# Substitutions in a nanobody designed against the CheA HPt domain

The target was the HPt domain of the chemotaxis protein CheA from Rhizobium meliloti.

Target sequence: MDMNEIKEIFFQECEEQLAELESGLLKLNDGDRDPETVNAVFRAVHSIKGGAGAFGLDDLVSFAHVFETTLDCVRSNRLEPNQDVLKVMLRSADVLADLTNAA

Starting nanobody, numbered sequentially along the chain: QLQLVESGGGLVQAGGSMRLSCAASGTLSTASMGWHRQAPGKQRELVAKIFKEYTFYDDSVKGRFTISRDNTKNTVYLQMNSLKVEDTAVYYCAARAKKGFYVAYWGQGTQVTVSS

The two are predicted to dock like this:
Amino acid sequence: MDMNEIKEIFFQECEEQLAELESGLLKLNDGDRDPETVNAVFRAVHSIKGGAGAFGLDDLVSFAHVFETTLDCVRSNRLEPNQDVLKVMLRSADVLADLTNAA
Amino acid sequence: QLQLVESGGGLVQAGGSMRLSCAASGTLSTASMGWHRQAPGKQRELVAKIFKEYTFYDDSVKGRFTISRDNTKNTVYLQMNSLKVEDTAVYYCAARAKKGFYVAYWGQGTQVTVSS
């Protein structure tokens, strides 16, 4: 398997992770407080960051890192996922998707 | 290439109602759909979103606006009740679909003007 094939598999996986990210954020907005929901959202961003790092996609890595750090605050109960936070996170998910498409 | 066409905008009196429609040129059953608006001098903001069975509403419209989807018509609606002058904006339909990298699609917008 050559590098182009590996990179294409990464971007195909990003599509699934971005959809899961948005779905998970909307579940949190709907009142879901299962720790598994927050963990799934965190893992989606973490996976995109990890893959982006392997391919040297620096802008994507930088943005995903900030998003991941914010999600870790939610996961550790240091940040309440209220309406304002979730609105920012939905915007951030859009930015992450746009950066992935631009890579 | 997915195209989104908004309709239903116009002039309405404060306290009135209006329904916006967003027709898609392709299947939206698995897409994330939303409405955004941009008032004069302001940044575009998310108003409502629907993905699977989950919805989001901005606090400024919660209880007054309802987003809905008809998958058989590939159409998303925004029912707007108890309209206020501050709801005046250009309203944009948006979608994200798994069409290679969860791509965003935008309509051209429809003007909603609420007069006192």

All structures and effects on binding were computed, and represent plausible estimates rather than measurements.

## 1. Phe56Tyr

Phe56, in the binder's CDR2, lay against target residues Asn29, Lys87 and Leu90. With Phe56Tyr, predicted affinity appeared slightly higher than that of the starting design, and this mutant became the template for further substitution. Tyrosine kept only the Leu90 contact, so the contacts did not explain the gain.

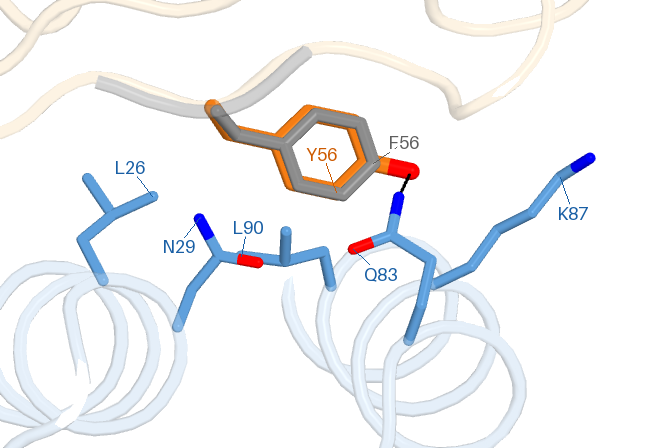
Phe56Tyr, with the old side chain in gray, the new one in orange, and target residues including Asn29, Lys87 and Leu90 in blue. These views use one predicted model apiece and draw its polar contacts as dashes; the discussion ignores those that don't recur across predictions.

## 2. Lys52Arg

Lys52 in CDR2 only grazed target Ser23. For this binder, Lys52Arg was predicted to help binding slightly, and it was carried forward. Arginine formed a salt bridge with target Glu20 and rested against Ser23, hydrogen bonding to it, while binder Thr55 lost its backbone hydrogen bond to target Asn29. The longer reach of arginine probably allowed the new contacts, although their net benefit was small.

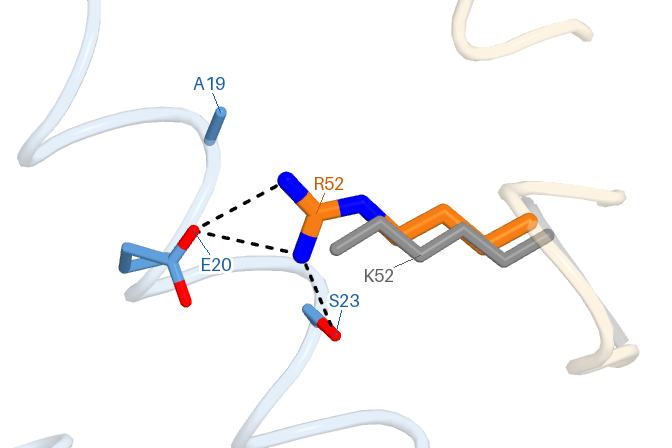
Lys52Arg beside target Ala19, Glu20 and Ser23.

## 3. Ala31Arg

Ala31 in CDR1 had no consistent contact with the target. The computed affinity of the Ala31Arg mutant was essentially maintained, and the template stayed as it was. Binder Tyr102 gained a contact with target Glu15, but the arginine itself found no partner, presumably because it lay too far from the target.

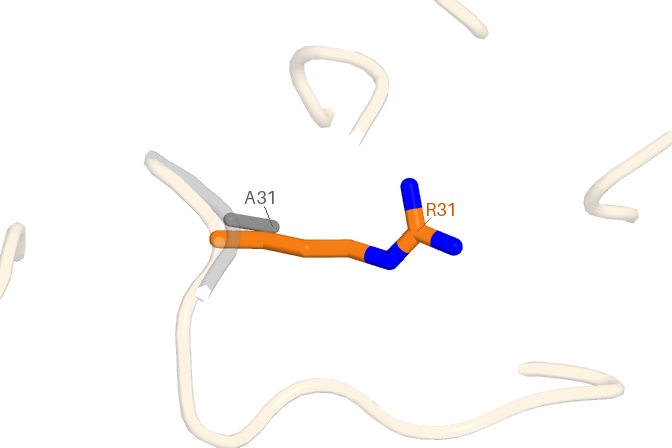
Ala31Arg, with no target residue near enough to be drawn.

## 4. Arg52Gly

Arg52Gly removed the CDR2 side chain that engaged target Glu20 and Ser23. In short, the prediction was little or no change in binding, and Arg52 was retained. Glycine made no lasting contact, and binder Lys49 left target Leu26, but the Thr55 bond to target Asn29 returned and binder Tyr102 met target Glu15. These gains may have offset the losses, or the salt bridge may have been worth little.

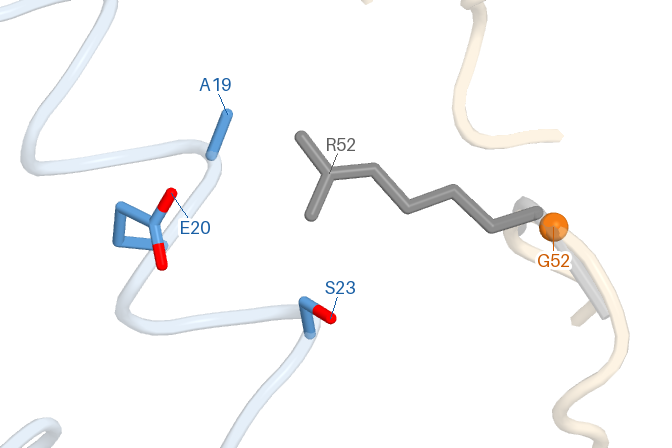
Arg52Gly beside target Ala19, Glu20 and Ser23.

## 5. Arg96Trp

Arg96 in CDR3 formed salt bridges with target Asp94 and Asp98, and also lay against Asp94 and hydrogen bonded to its backbone. The modelled effect of Arg96Trp on binding was strongly unfavorable, and the mutant was discarded. It could not be placed reliably on the target, leaving its contacts unknown. A bulky, neutral indole was probably a poor replacement for a positive charge beside these carboxylates.

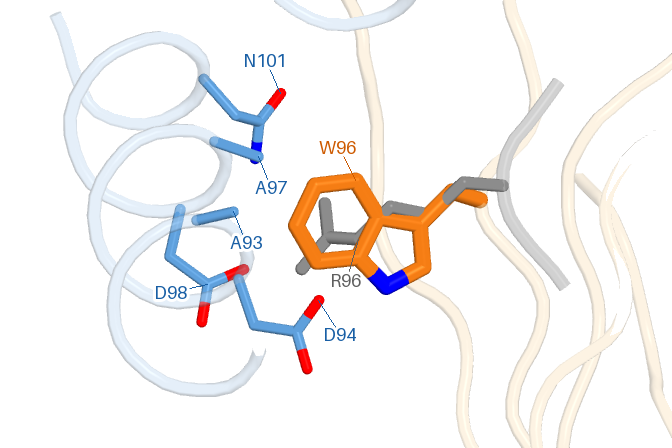
Arg96Trp with target Asp94, Ala97 and Asp98 among the residues drawn.

## 6. Asp58His

Asp58 in CDR2 formed a salt bridge with target Lys87. The predicted affinity of Asp58His seemed about the same as that of the template, which was kept. Histidine only brushed target Gln83 and Lys87, and binder Asp59 no longer sat near the like charge of target Asp84. Relief of that repulsion may have balanced the lost bridge.

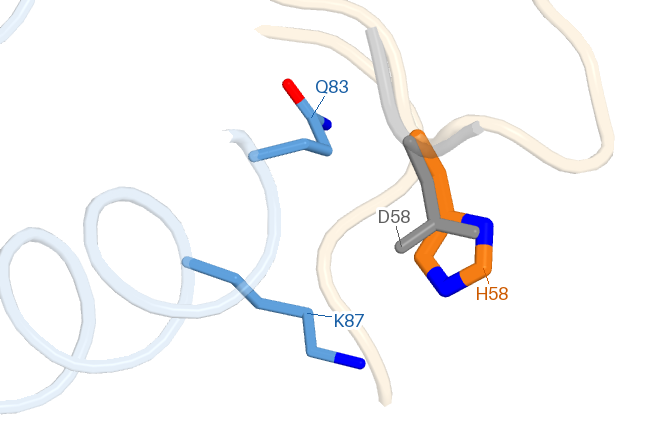
Asp58His beside target Gln83 and Lys87.

## 7. Phe101Leu

Phe101 in CDR3 rested on target Phe11 and made backbone hydrogen bonds to target Glu15 and Asn101. For this binder, Phe101Leu was predicted to be neutral, and it was not adopted. Leucine kept those bonds and leaned on Glu15 instead of Phe11, while binder Thr55 regained its bond to target Asn29. The aromatic ring therefore appeared dispensable.

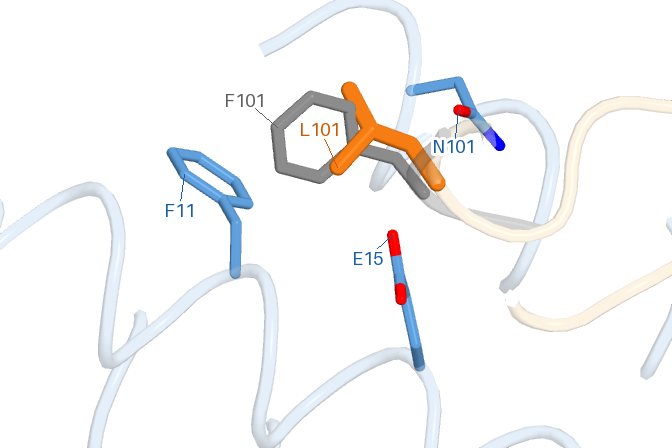
Phe101Leu beside target Phe11, Glu15 and Asn101.

## 8. Phe51Ser

Phe51 in CDR2 covered Ala19, Glu22, Ser23 and Leu26 on one face of a target helix. The computed affinity of the Phe51Ser mutant decreased, so phenylalanine stayed. Serine scarcely reached Glu22 and Leu26, and binder Arg52 lost its polar bonds to target Glu20 and Ser23. New contacts elsewhere, including a salt bridge from binder Lys49 to target Asp94, did not compensate. The small polar side chain probably left uncovered a surface that the ring had buried.

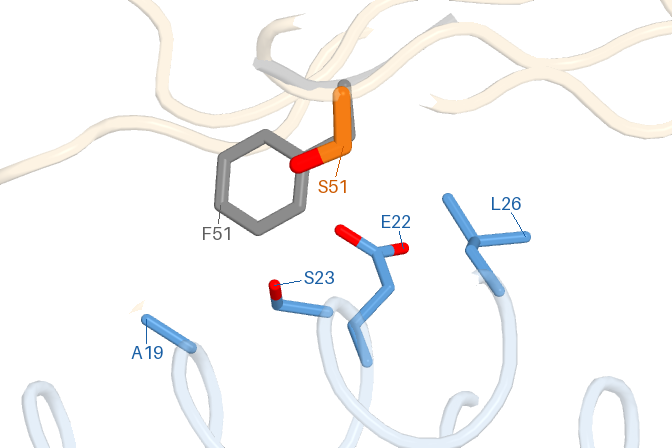
Phe51Ser beside target Ala19, Glu22, Ser23 and Leu26.

## 9. Lys98Arg and Gly100Arg

Both substitutions fell in CDR3, where Lys98 lightly touched target Glu15 and Gly100 made a backbone hydrogen bond to it. The expected result for the pair was no real change in binding, and neither was kept. Arg98 lay against target Ala19, and Arg100 made a backbone hydrogen bond to target Asn101 as binder Phe101 lost its own. Neither arginine formed a salt bridge, which may explain why the added charge brought no benefit.

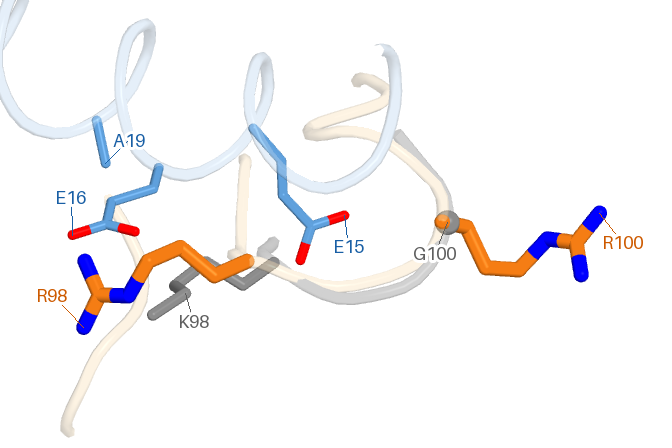
Lys98Arg and Gly100Arg with target Glu15, Glu16 and Ala19.

## 10. Tyr56Phe

Tyr56Phe reversed the first substitution. In the current template, this CDR2 tyrosine contacted target Asn29 and Leu90 and hydrogen bonded to target Gln83. The modelled effect on binding was negligible, and Tyr56 remained. Phenylalanine touched the same residues as well as target Lys87, while binder Asp59 took up hydrogen bonding to Gln83. Either ring apparently suited the site, and any advantage from the hydroxyl was marginal.

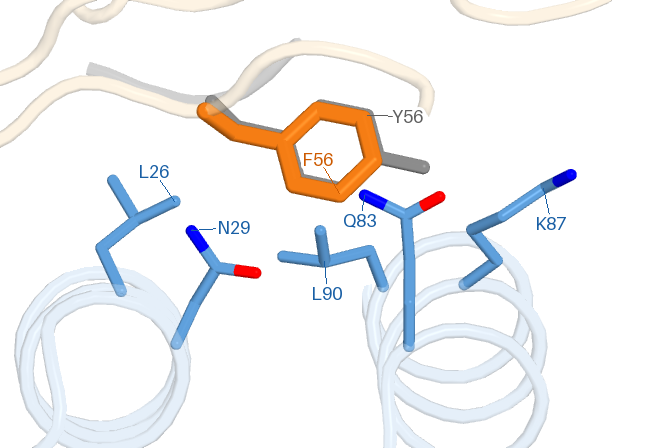
Tyr56Phe with target residues including Asn29, Gln83, Lys87 and Leu90.

## 11. Phe101Arg and Ala104Pro

In CDR3, Phe101 lay on target Phe11, with backbone bonds to target Glu15 and Asn101, while Ala104 skimmed target Asp98. With Phe101Arg and Ala104Pro together, predicted affinity appeared higher, and this mutant became the template. Arg101 preserved the phenylalanine's contacts and added a salt bridge to target Glu8 and hydrogen bonds to the backbone of target Thr100 and Asn101. Pro104 only grazed target Asp98 and Asn101. The new polar contacts offered a likely explanation, but proline may also have stiffened the loop, and this mutant could not separate the effects.

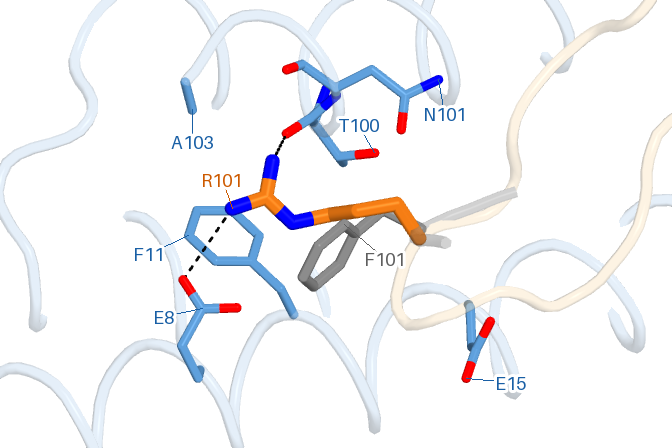
Phe101Arg with target residues including Glu8, Phe11, Thr100 and Asn101.

## 12. Arg101Asn

Arg101Asn replaced the CDR3 arginine that linked target Glu8, Phe11, Glu15, Thr100 and Asn101. The prediction was that it probably hindered binding, and the template was unchanged. The binder's asparagine made only a backbone hydrogen bond to target Asn101, presumably lacking the length and charge to do more. Because Pro104 was still present, the result tentatively supported a contribution from Arg101 itself.

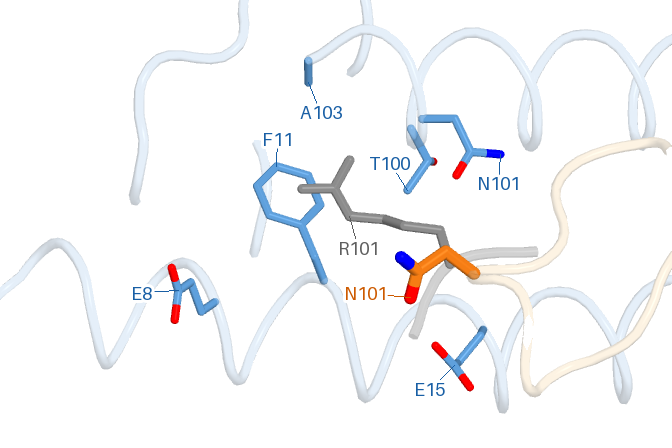
Arg101Asn with target residues including Glu8, Phe11, Glu15 and Asn101.

## 13. Phe51Ile and Arg96His

Phe51 in CDR2 covered target Ala19, Glu22, Ser23 and Leu26, and Arg96 in CDR3 paired with target Asp94 and Asp98. With Phe51Ile and Arg96His, computed affinity decreased sharply, and both were discarded. Ile51 reached only Glu22 and Leu26, His96 made glancing contacts without salt bridges, and binder Arg52 again lost its bonds to target Glu20 and Ser23. Isoleucine offers less surface than phenylalanine, and histidine is shorter than arginine and mostly uncharged, so either or both could have caused the decline.

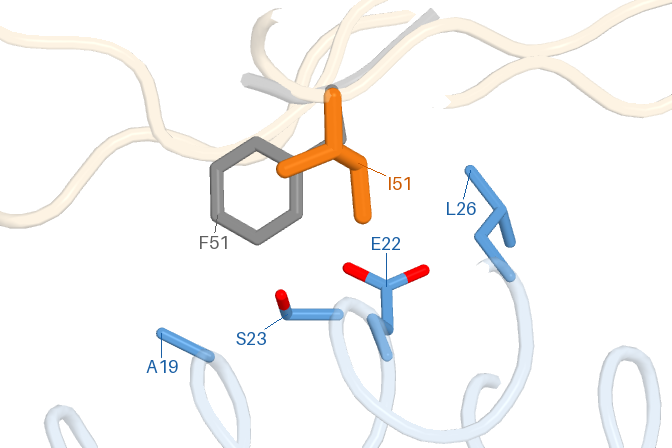
Phe51Ile beside target Ala19, Glu22, Ser23 and Leu26.

## 14. Lys98Arg

In this template, Lys98 of CDR3 lay along target Glu15 and Glu16 and formed a salt bridge with Glu16. Lys98Arg was expected to leave binding much as it was, and lysine was kept. Arginine touched both glutamates but bridged to Glu15, while binder Arg101 lost its backbone bond to that residue. Either basic side chain seemed adequate for this acidic patch.

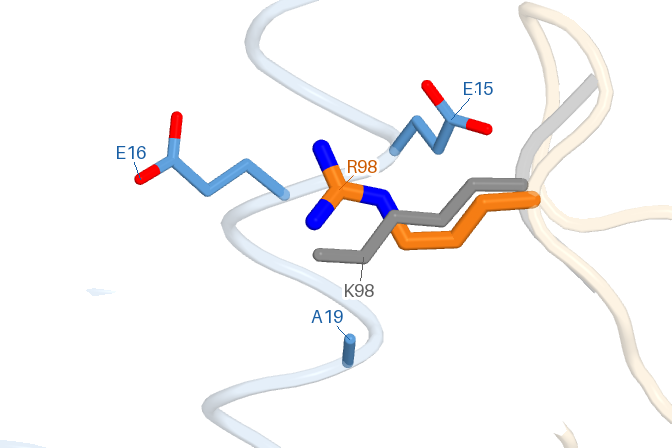
Lys98Arg beside target Glu15, Glu16 and Ala19.

## The final design and the target's preferences

The best design arose as mutant 11 and carried Lys52Arg, Phe56Tyr, Phe101Arg and Ala104Pro. It was predicted to bind far better than the starting nanobody, with a confidently modelled interface.

Final sequence: QLQLVESGGGLVQAGGSMRLSCAASGTLSTASMGWHRQAPGKQRELVAKIFREYTYYDDSVKGRFTISRDNTKNTVYLQMNSLKVEDTAVYYCAARAKKGRYVPYWGQGTQVTVSS

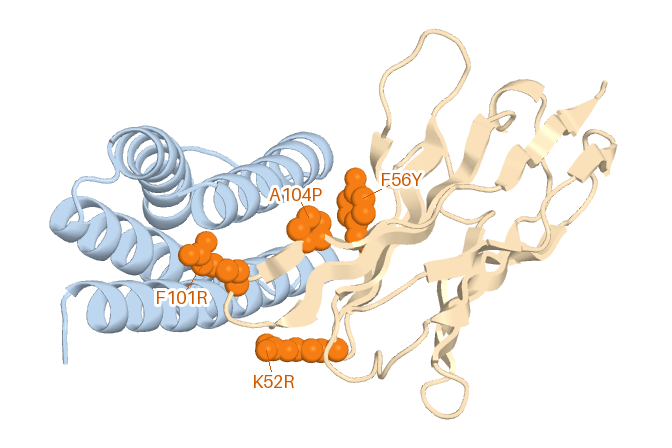
The final complex, with the target in pale blue, the binder in pale orange and the side chains that differ from the start as orange spheres.

The predictions favored long, basic side chains placed within reach of the target's carboxylates. The clearest case was binder Arg96, paired with target Asp94 and Asp98. Arg101, reaching target Glu8 and accompanied by Pro104, probably contributed too, and either lysine or arginine served at binder position 98. Binder Ser32, Lys49 and Tyr102 converged on target Glu22, but their importance was not tested.

The predictions also favored a large hydrophobic side chain at binder position 51, where phenylalanine covered the target helix from Ala19 to Leu26. Either tyrosine or phenylalanine suited position 56, against target Leu90, and arginine at position 52 offered at most a slight benefit. The models argued against giving up Arg96, making position 51 small and polar and, less firmly, shortening Arg101 to asparagine. Positive charge added without an acidic partner, as at binder positions 31 and 100, brought no predicted gain.